# Minibinder design against a bacterial four-helix bundle protein

Target, a bacterial four-helix bundle protein: MAIMTHKSLKVWQNAIRFVVDIYRITQSFSDEEKYGITSQMCRAAVSIPSNIAEGYGRLYEKEIIRFLYIALGSASELETLLIVSSELKFIDELKFDELKDKNIEIIKMLSGLIRSIDNKNDSKDKEIL

Starting binder: MLTEKEALEKLRKIAKELEKAGEDELAENFQEVADVIEEYGGYMKEVAKIAIKFFEKMLEKLQ

In silico complex, binder last:
């Protein structure tokens, strides 16, 4: 329980900081851009910590993992939106690389959290090998 | 549903009670959630809503 709480808090905190980063960068987009890709980027960013929170405290570990996979899907969507924003020159290359790296770190942390839960469920099989 | 102010007060109080009871790691976890709410909640209402929801889930585990 305490280890799951700690890992969930760490990835959640990073995801919250990332939401702030995405909101800040999209503030520089024009009004026309704000109603298109800005809305999609902010929604995808918010979805990451929202799904971590939704999964936290669920009784069944399969439900926890399902919400974490939804969070991963949102991070993948955000990666695509960052690429599009960079290709359209809404964000410069340096800022794009910074945000991309932060998004990759969140994906790694989510994947590690899922594996931690899966290993608990499948530990008997791993002991044989 | 808790407001930001209510959530912060409750988290900080629970963390102190846990620290007095010797539950240092759990106390630190509660302080960390409160820190996020306080740091980012004033920036954006969406961040505050997400943090409060996470706090409510943590409280459910204590009940």
């Amino acid at each position: 329980m305490a280890i799951m709480t700690h890992k969930s808090l760490k990835v959640w905190q990073n995801a919250i900081r990332f939401v702030v980063d995405i909101y800040r960068i999209t503030q520089s987009f024009s009004d026309e851009e704000k109603y298109g890709i800005t809305s999609q980027m902010c929604r995808a960013a918010v979805s990451i910590p929202s799904n971590i929170a939704e999964g936290y405290g669920r009784l069944y570990e399969k439900e926890i993992i399902r919400f974490l996979y939804i969070a991963l899907g949102s991070a993948s969507e955000l990666e695509t939106l960052l690429i599009v924003s960079s290709e359209l020159k809404f964000i410069d290359e340096l800022k794009f690389d910074e945000l991309k790296d932060k998004n990759i770190e969140i994906i790694k942390m989510l994947s590690g959290l899922i594996r931690s839960i899966d290993n608990k469920n499948d530990s008997k099989d791993k002991e044989i090998l | 549903m808790l407001t930001e102010k209510e959530a912060l007060e409750k988290l900080r109080k629970i963390a102190k009670e846990l620290e007095k009871a010797g539950e240092d790691e759990l106390a630190e976890n509660f302080q960390e959630v409160a820190d996020v709410i306080e740091e980012y909640g004033g920036y954006m209402k969406e961040v505050a809503k997400i943090a409060i929801k996470f706090f409510e889930k943590m409280l459910e585990k204590l009940q």

All structures and effects on binding here are computational predictions, not measurements.

## The surface around target W12

The first mutant combines E32K and F54I. Binder E32 only grazes target L9 and Q13, while binder F54 rests against target L9, W12, A53 and Y56. The mutant's predicted grip is far looser than the starting binder's. No reliable pose emerges, so the charge reversal and the lost ring are both possible causes. The starting binder remains the parent sequence, the design that receives the next mutations.

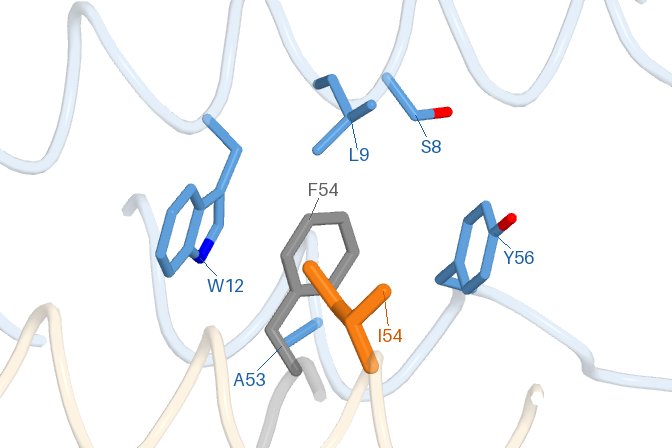
F54I laid onto the starting pose, with the old side chain gray, the new one orange and target L9, W12, A53 and Y56 blue. Only one of the repeated predictions is pictured each time, with dashes for its possible hydrogen bonds; some don't hold up in repeat predictions, and the text doesn't count them.

A51V enlarges an alanine in binder helix 3 that touches target W12. Relative to the parent sequence, it weakens the modelled association. The binder cannot be placed with confidence, perhaps because a branched side chain has no room beside the tryptophan.

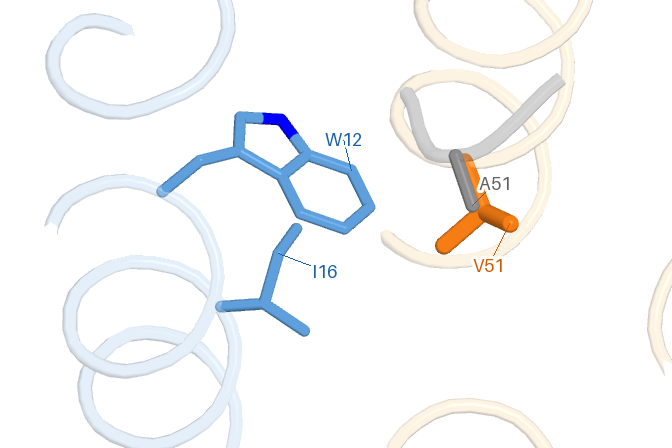
A51V beside target W12 and I16.

## Both ends of the binding face

F30Y and Y40F exchange aromatic types in binder helix 2, where F30 has no lasting target contact and Y40 lies against target I16, R17 and V20. Per the model, the pair probably leaves affinity about the same, and it is not kept. In a shifted pose, binder Y30 and L26 reach target W12, and binder F40 moves to target R24 and Q27. Gains and losses may cancel.

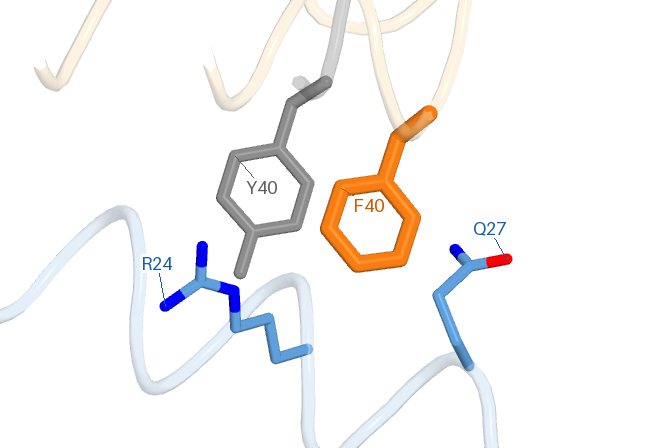
Y40F near target R24 and Q27, with the old binder laid onto the new pose.

E32L and K61L replace two charged binder residues: E32, which brushes target L9 and Q13, and K61, which meets target M1, Y56 and G57. Predicted binding stays roughly level, so the parent sequence stands. The pose shifts, putting binder L32 against target R17 and binder L61 against target Y56 and G57. Neither charge appears essential.

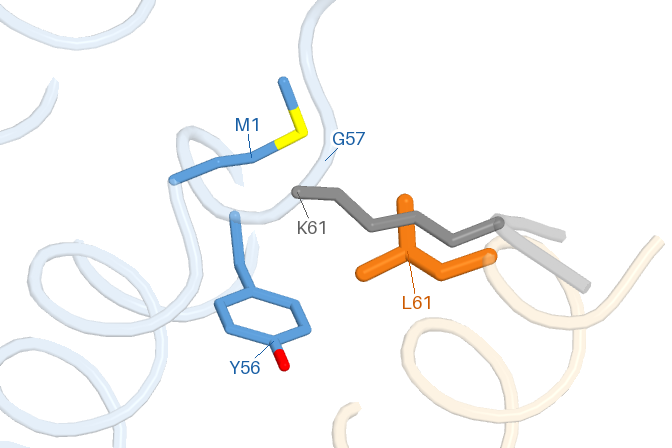
K61L beside target M1, Y56 and G57.

## Helix 3 against target W12 and the Y56 loop

V36S and F54R make two greasy binder positions polar. V36 contacts target W12, Q13 and I16, and F54 contacts target L9, W12, A53 and Y56. The computed grip is looser than before, with no dependable pose. Burying arginine's charge in a hydrophobic site is a plausible cost, though this mutant does not separate the two changes.

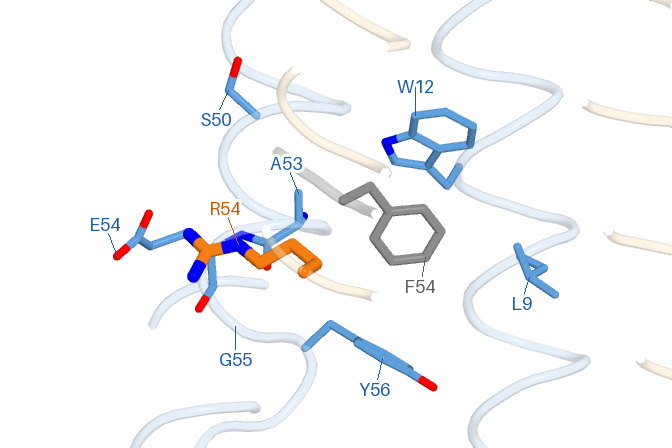
F54R laid onto the earlier pose, near target L9, W12, A53 and Y56.

F54A removes that same binder ring, while K57R changes a binder lysine lying against target E54. Together they weaken the predicted association. The pose is uncertain, but alanine would probably leave a gap that an arginine one turn away cannot fill.

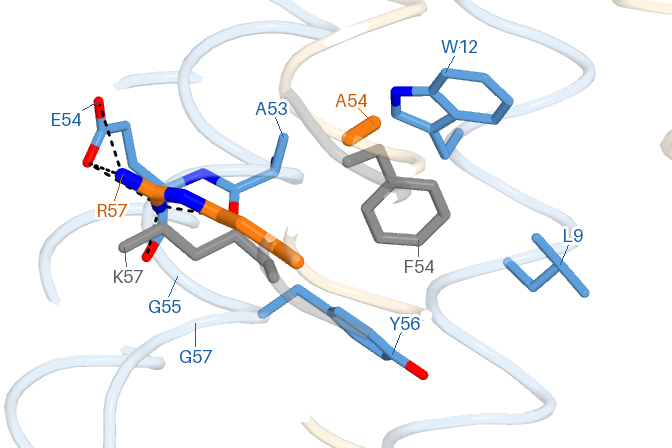
F54A and K57R near target L9, W12, A53, E54 and Y56.

A51L and K61Q alter the binder alanine facing target W12 and the binder lysine facing target M1, Y56 and G57. The model suggests that affinity falls, and it settles on no clear pose. As with A51V, crowding beside the tryptophan is a reasonable guess, although K61Q may contribute.

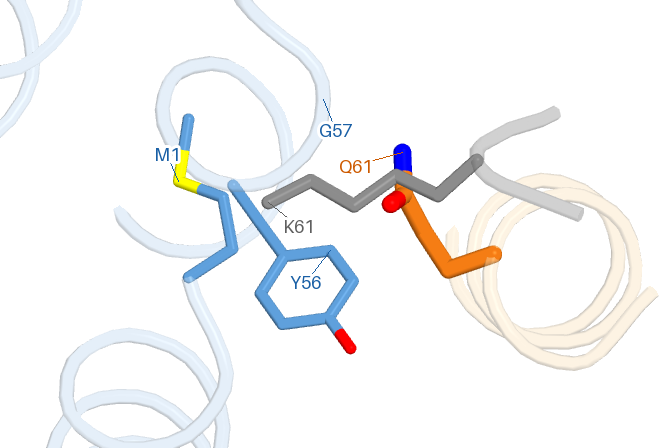
K61Q beside target M1, Y56 and G57.

## The turn between helices 2 and 3, facing target V20 to Q27

Y40F and M44F flank the binder's turn, where Y40 touches target I16, R17 and V20, and M44 touches target Y23. Predicted binding drops. In a shifted pose, binder F40 meets target R24, binder F44 covers target V20 and Y23, and binder E32 forms a salt bridge with target R17. Binder V36 leaves target W12, but these mixed changes do not clearly explain the decline.

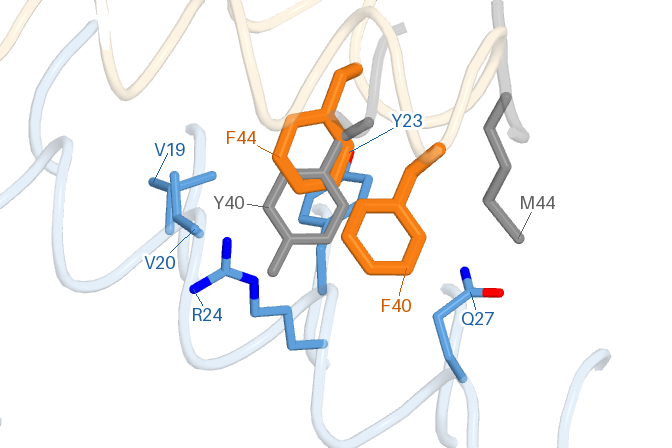
Y40F and M44F near target V20, Y23, R24 and Q27, with the old binder laid onto the new pose.

The next mutant pairs F30Y with M44F, changing a binder ring with no steady target partner and the binder methionine on target Y23. Its modelled grip is tighter, and it becomes the parent sequence. The pose shifts: binder Y30 and L26 reach target W12, and binder F44 spreads across target Y23, R24 and Q27. Aromatic packing at two separate sites may steady the binder. Neither mutation is tested alone, but both have appeared with Y40F without a gain, which casts suspicion on Y40F.

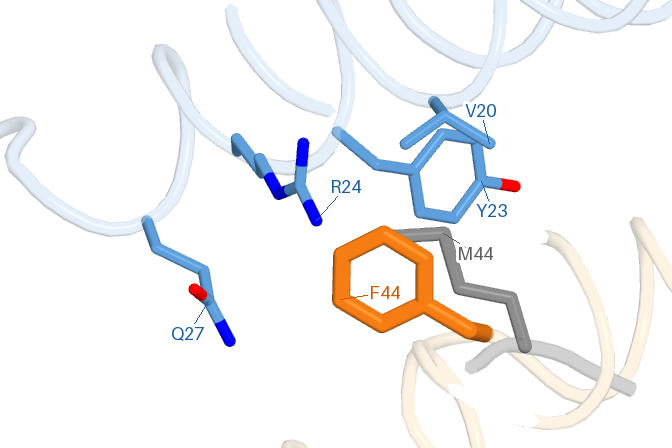
M44F among target V20, Y23, R24 and Q27.

V36S alone changes a binder valine that now sits against target V20. It strengthens the predicted association and is carried forward. Binder S36 only skims target V20 and R24, and binder I50 loses touch with target I16, so the contacts do not explain the gain. A smaller residue may let the helices settle better. The earlier loss with V36S and F54R now looks more attributable to the arginine, though that parent sequence had a different pose.

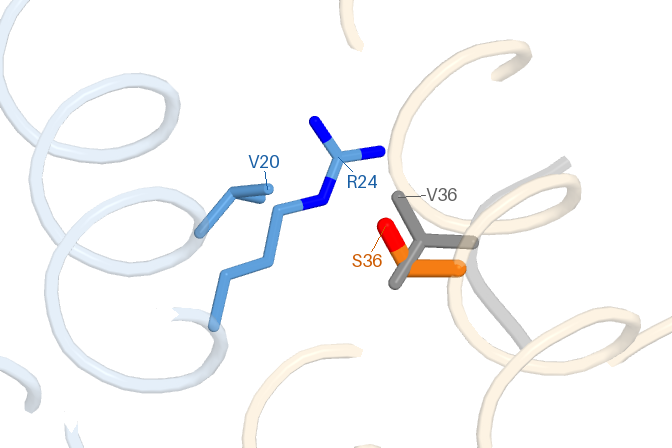
V36S beside target V20 and R24.

Y40F alone removes the hydroxyl from a binder tyrosine now resting on target R24 and Q27. Per the model, this probably lowers affinity. Binder F40 keeps both partners and adds target Y23, but binder Y43 loses its hydrogen bond to target T26 and its packing against target Q27. The hydroxyl may help position the turn, in a way that new contacts elsewhere, including a salt bridge from binder E39 to target R24, do not make up for.

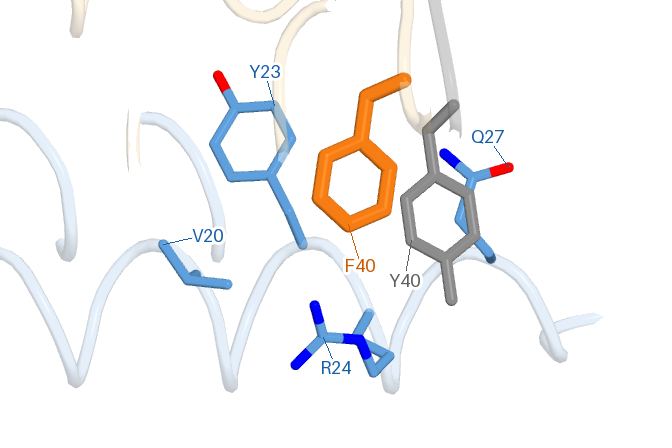
Y40F among target V20, Y23, R24 and Q27.

## Around target W12, Q13 and Y56

Y30F reverts the binder ring on target W12, and M58K puts a charge in place of the binder methionine on target Y56. Computed binding drops sharply, leaving no trustworthy pose. The lost hydroxyl, a lysine poorly suited to methionine's nonpolar contact, or both could be responsible.

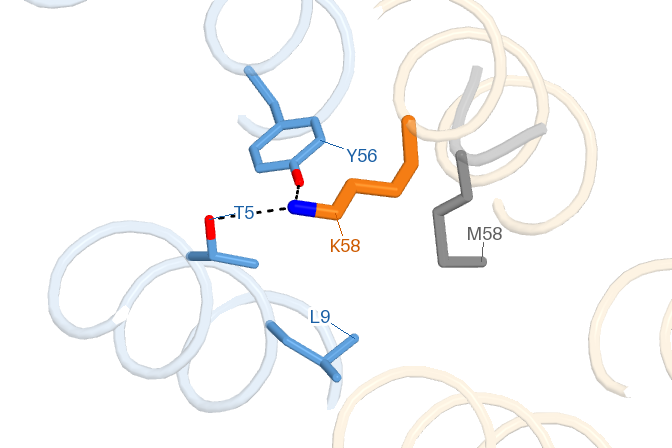
M58K near target T5, L9 and Y56.

F54I comes next on its own, replacing the binder ring nestled among target L9, W12, A53 and Y56. The predicted grip is far looser, and the model cannot place the binder reliably. Hydrophobicity alone seems insufficient: a short, branched isoleucine probably cannot match the reach and flat face of phenylalanine. This could also account for the first mutant's result.

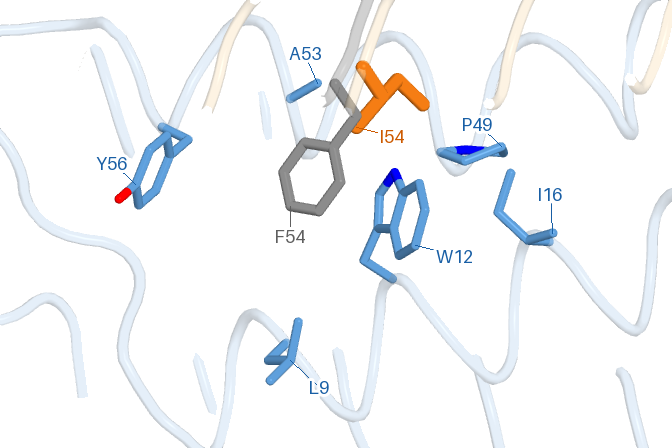
F54I among target L9, W12, P49, A53 and Y56.

N29V and K61L replace two hydrogen-bonding binder residues. N29 bonds to target Q13 and touches target I16, while K61 lies on target Y56 and bonds to its backbone. The pair strengthens the modelled association, and both join the parent sequence. Binder V29 contacts target Q13, I16 and R17, and binder L61 covers target Y56 and G57. Binder K57 gains hydrogen bonds to the backbone of target A53, E54 and Y56, while binder K53 loses its salt bridge to target E54. Nonpolar packing and the repositioned lysine may both help, and neither mutation can be credited alone.

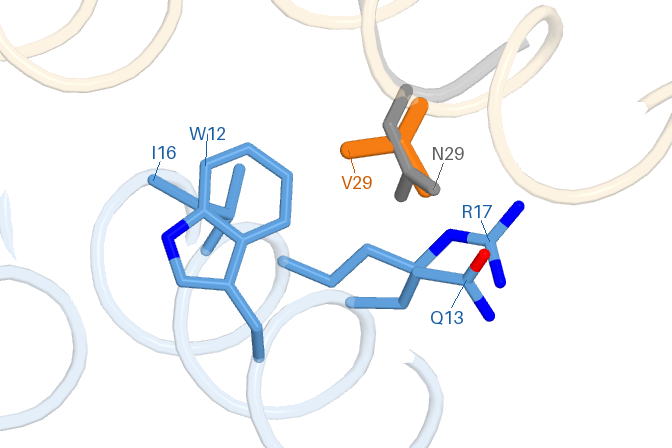
N29V beside target W12, Q13, I16 and R17.

## Along target R17 to Q27 and across to P49

Y40F is applied to this parent sequence, in which binder Y40 still leans on target R24 and Q27. The model points to much lower affinity. Binder F40 keeps the same partners, and binder E39 gains a salt bridge to target R24, so the contacts offer no explanation. Still, tyrosine is preferred in two different backgrounds.

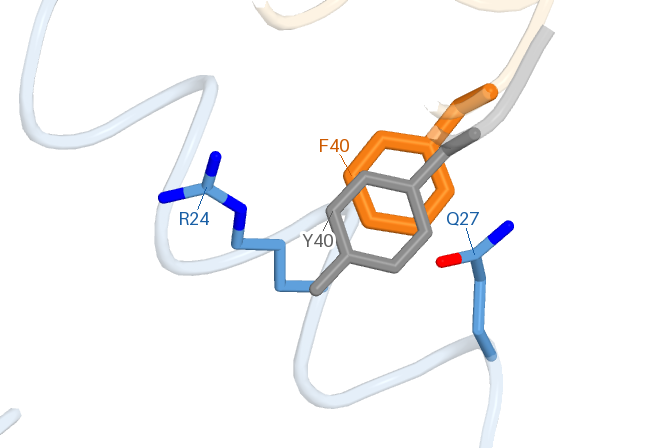
Y40F beside target R24 and Q27.

E32L replaces a binder glutamate salt-bridged to target R17, and I50V shortens a binder isoleucine touching target I16, V46 and P49. Predicted binding rises, and both mutations are kept. Binder L32 lies against target R17 and V20, while binder V50 retains only target P49. Leucine's nonpolar contact may outweigh an exposed salt bridge, or the smaller valine may ease the fit. E32L brought no gain alongside K61L earlier, so any benefit from it may depend on the background.

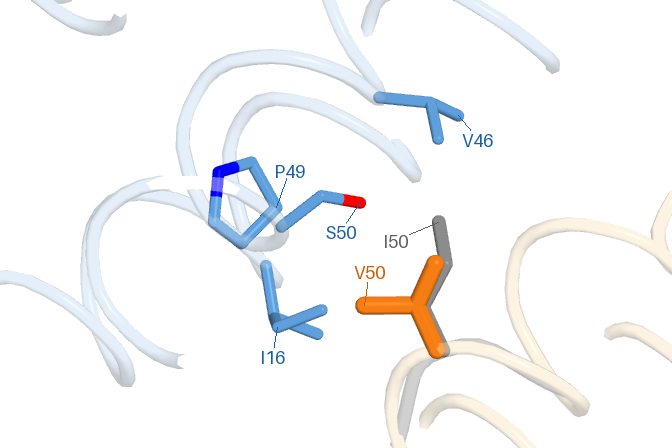
I50V near target I16, V46, P49 and S50.

E39R reverses the charge of a binder glutamate paired with target R24, and F44Y adds a hydroxyl to the binder ring on target V20, Y23 and R24. The computed grip is far looser than before. The binder takes a different pose, in which its R39 has no steady partner and its Y44 meets target Y23, S39 and C42 and hydrogen-bonds to target T38. Repulsion between arginines or the cost of burying the hydroxyl could disfavor the previous pose.

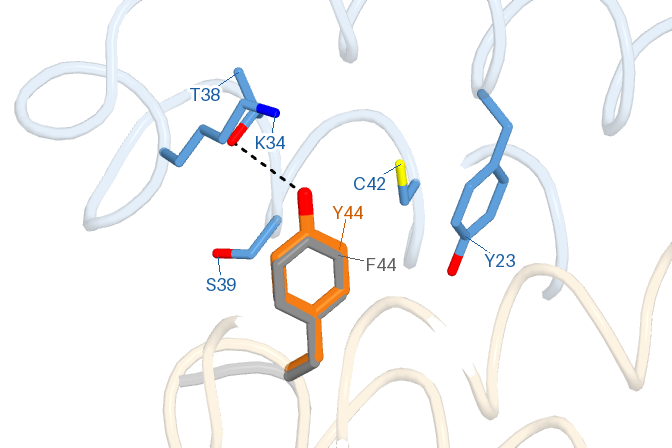
F44Y near target Y23, T38, S39 and C42, with the old binder laid onto the new pose.

L32I changes the branching of the binder leucine on target R17 and V20. The predicted association is essentially unaltered, and leucine stays. Binder I32 keeps only target V20, and binder M58 slips off target Y56. Position 32 seems to tolerate either aliphatic shape.

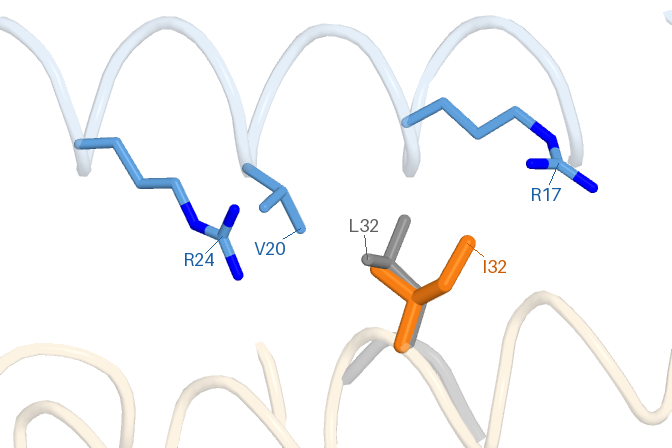
L32I beside target R17, V20 and R24.

L32Y enlarges that same leucine, while Y43N shrinks a binder tyrosine that rests on target Y23 and Q27 and hydrogen-bonds to target T26. Per the model, the pair probably lowers affinity. Binder Y32 keeps target R17 and V20 and adds a hydrogen bond to target R24, but binder N43 hardly reaches the target, and binder E28 and V29 lose contact with target R17. The missing ring at 43 is a likely cost, though bulk at 32 may also disturb its neighbors.

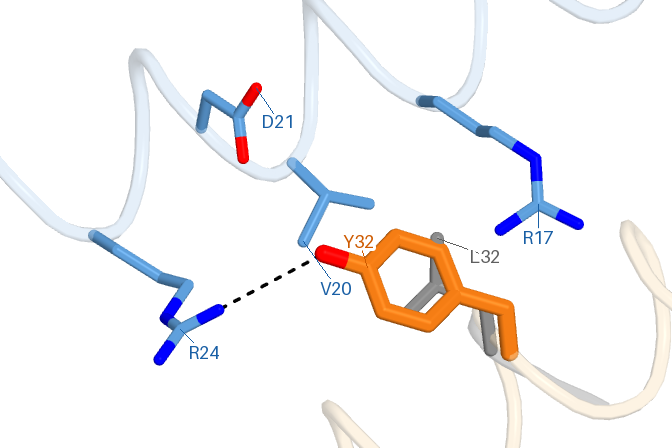
L32Y among target R17, V20, D21 and R24.

## The whole interface

The best design carries N29V, F30Y, E32L, V36S, M44F, I50V and K61L. It is predicted to bind far better than the starting binder, with a confidently modelled interface.

Final binder: MLTEKEALEKLRKIAKELEKAGEDELAEVYQLVADSIEEYGGYFKEVAKVAIKFFEKMLELLQ

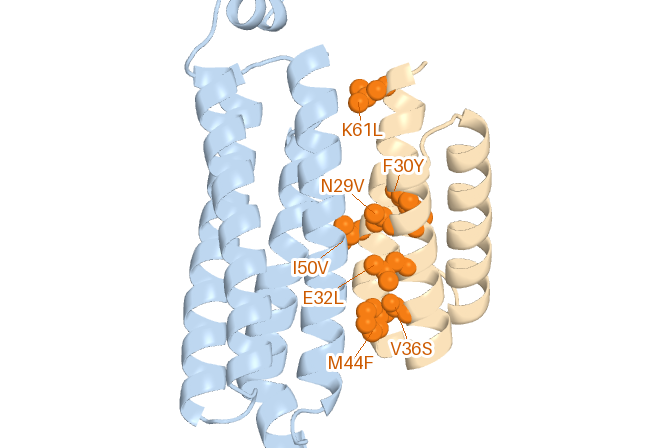
The final complex, with the target pale blue, the binder pale orange and side chains that differ from the start as orange spheres.

The predictions favor a binder with aromatic anchors at both ends of a largely nonpolar face. At one end, binder F54 fills the site formed by target L9, W12, A53 and Y56, with binder L26, Y30 and a small A51 also surrounding the tryptophan. Binder M58 and L61 cover target Y56, and binder K57 hydrogen-bonds to the nearby target backbone. At the other end, binder Y40, Y43 and F44 engage the target helix from V20 to Q27. Single mutants give the clearest support to F54, Y40, A51 and S36.

Between the anchors, the predictions favor aliphatic residues at binder positions 29, 32 and 50, although that evidence comes mostly from paired mutations, and a small serine at 36. Binder E25, E28 and E39 complement the charges of target K10, R17 and R24, respectively.

The predictions argue against removing the binder's ring at 54, enlarging 51 or dropping the hydroxyl at 40. Y30F with M58K, E39R with F44Y, and L32Y with Y43N are also disfavored as pairs, with each mutation's share unresolved.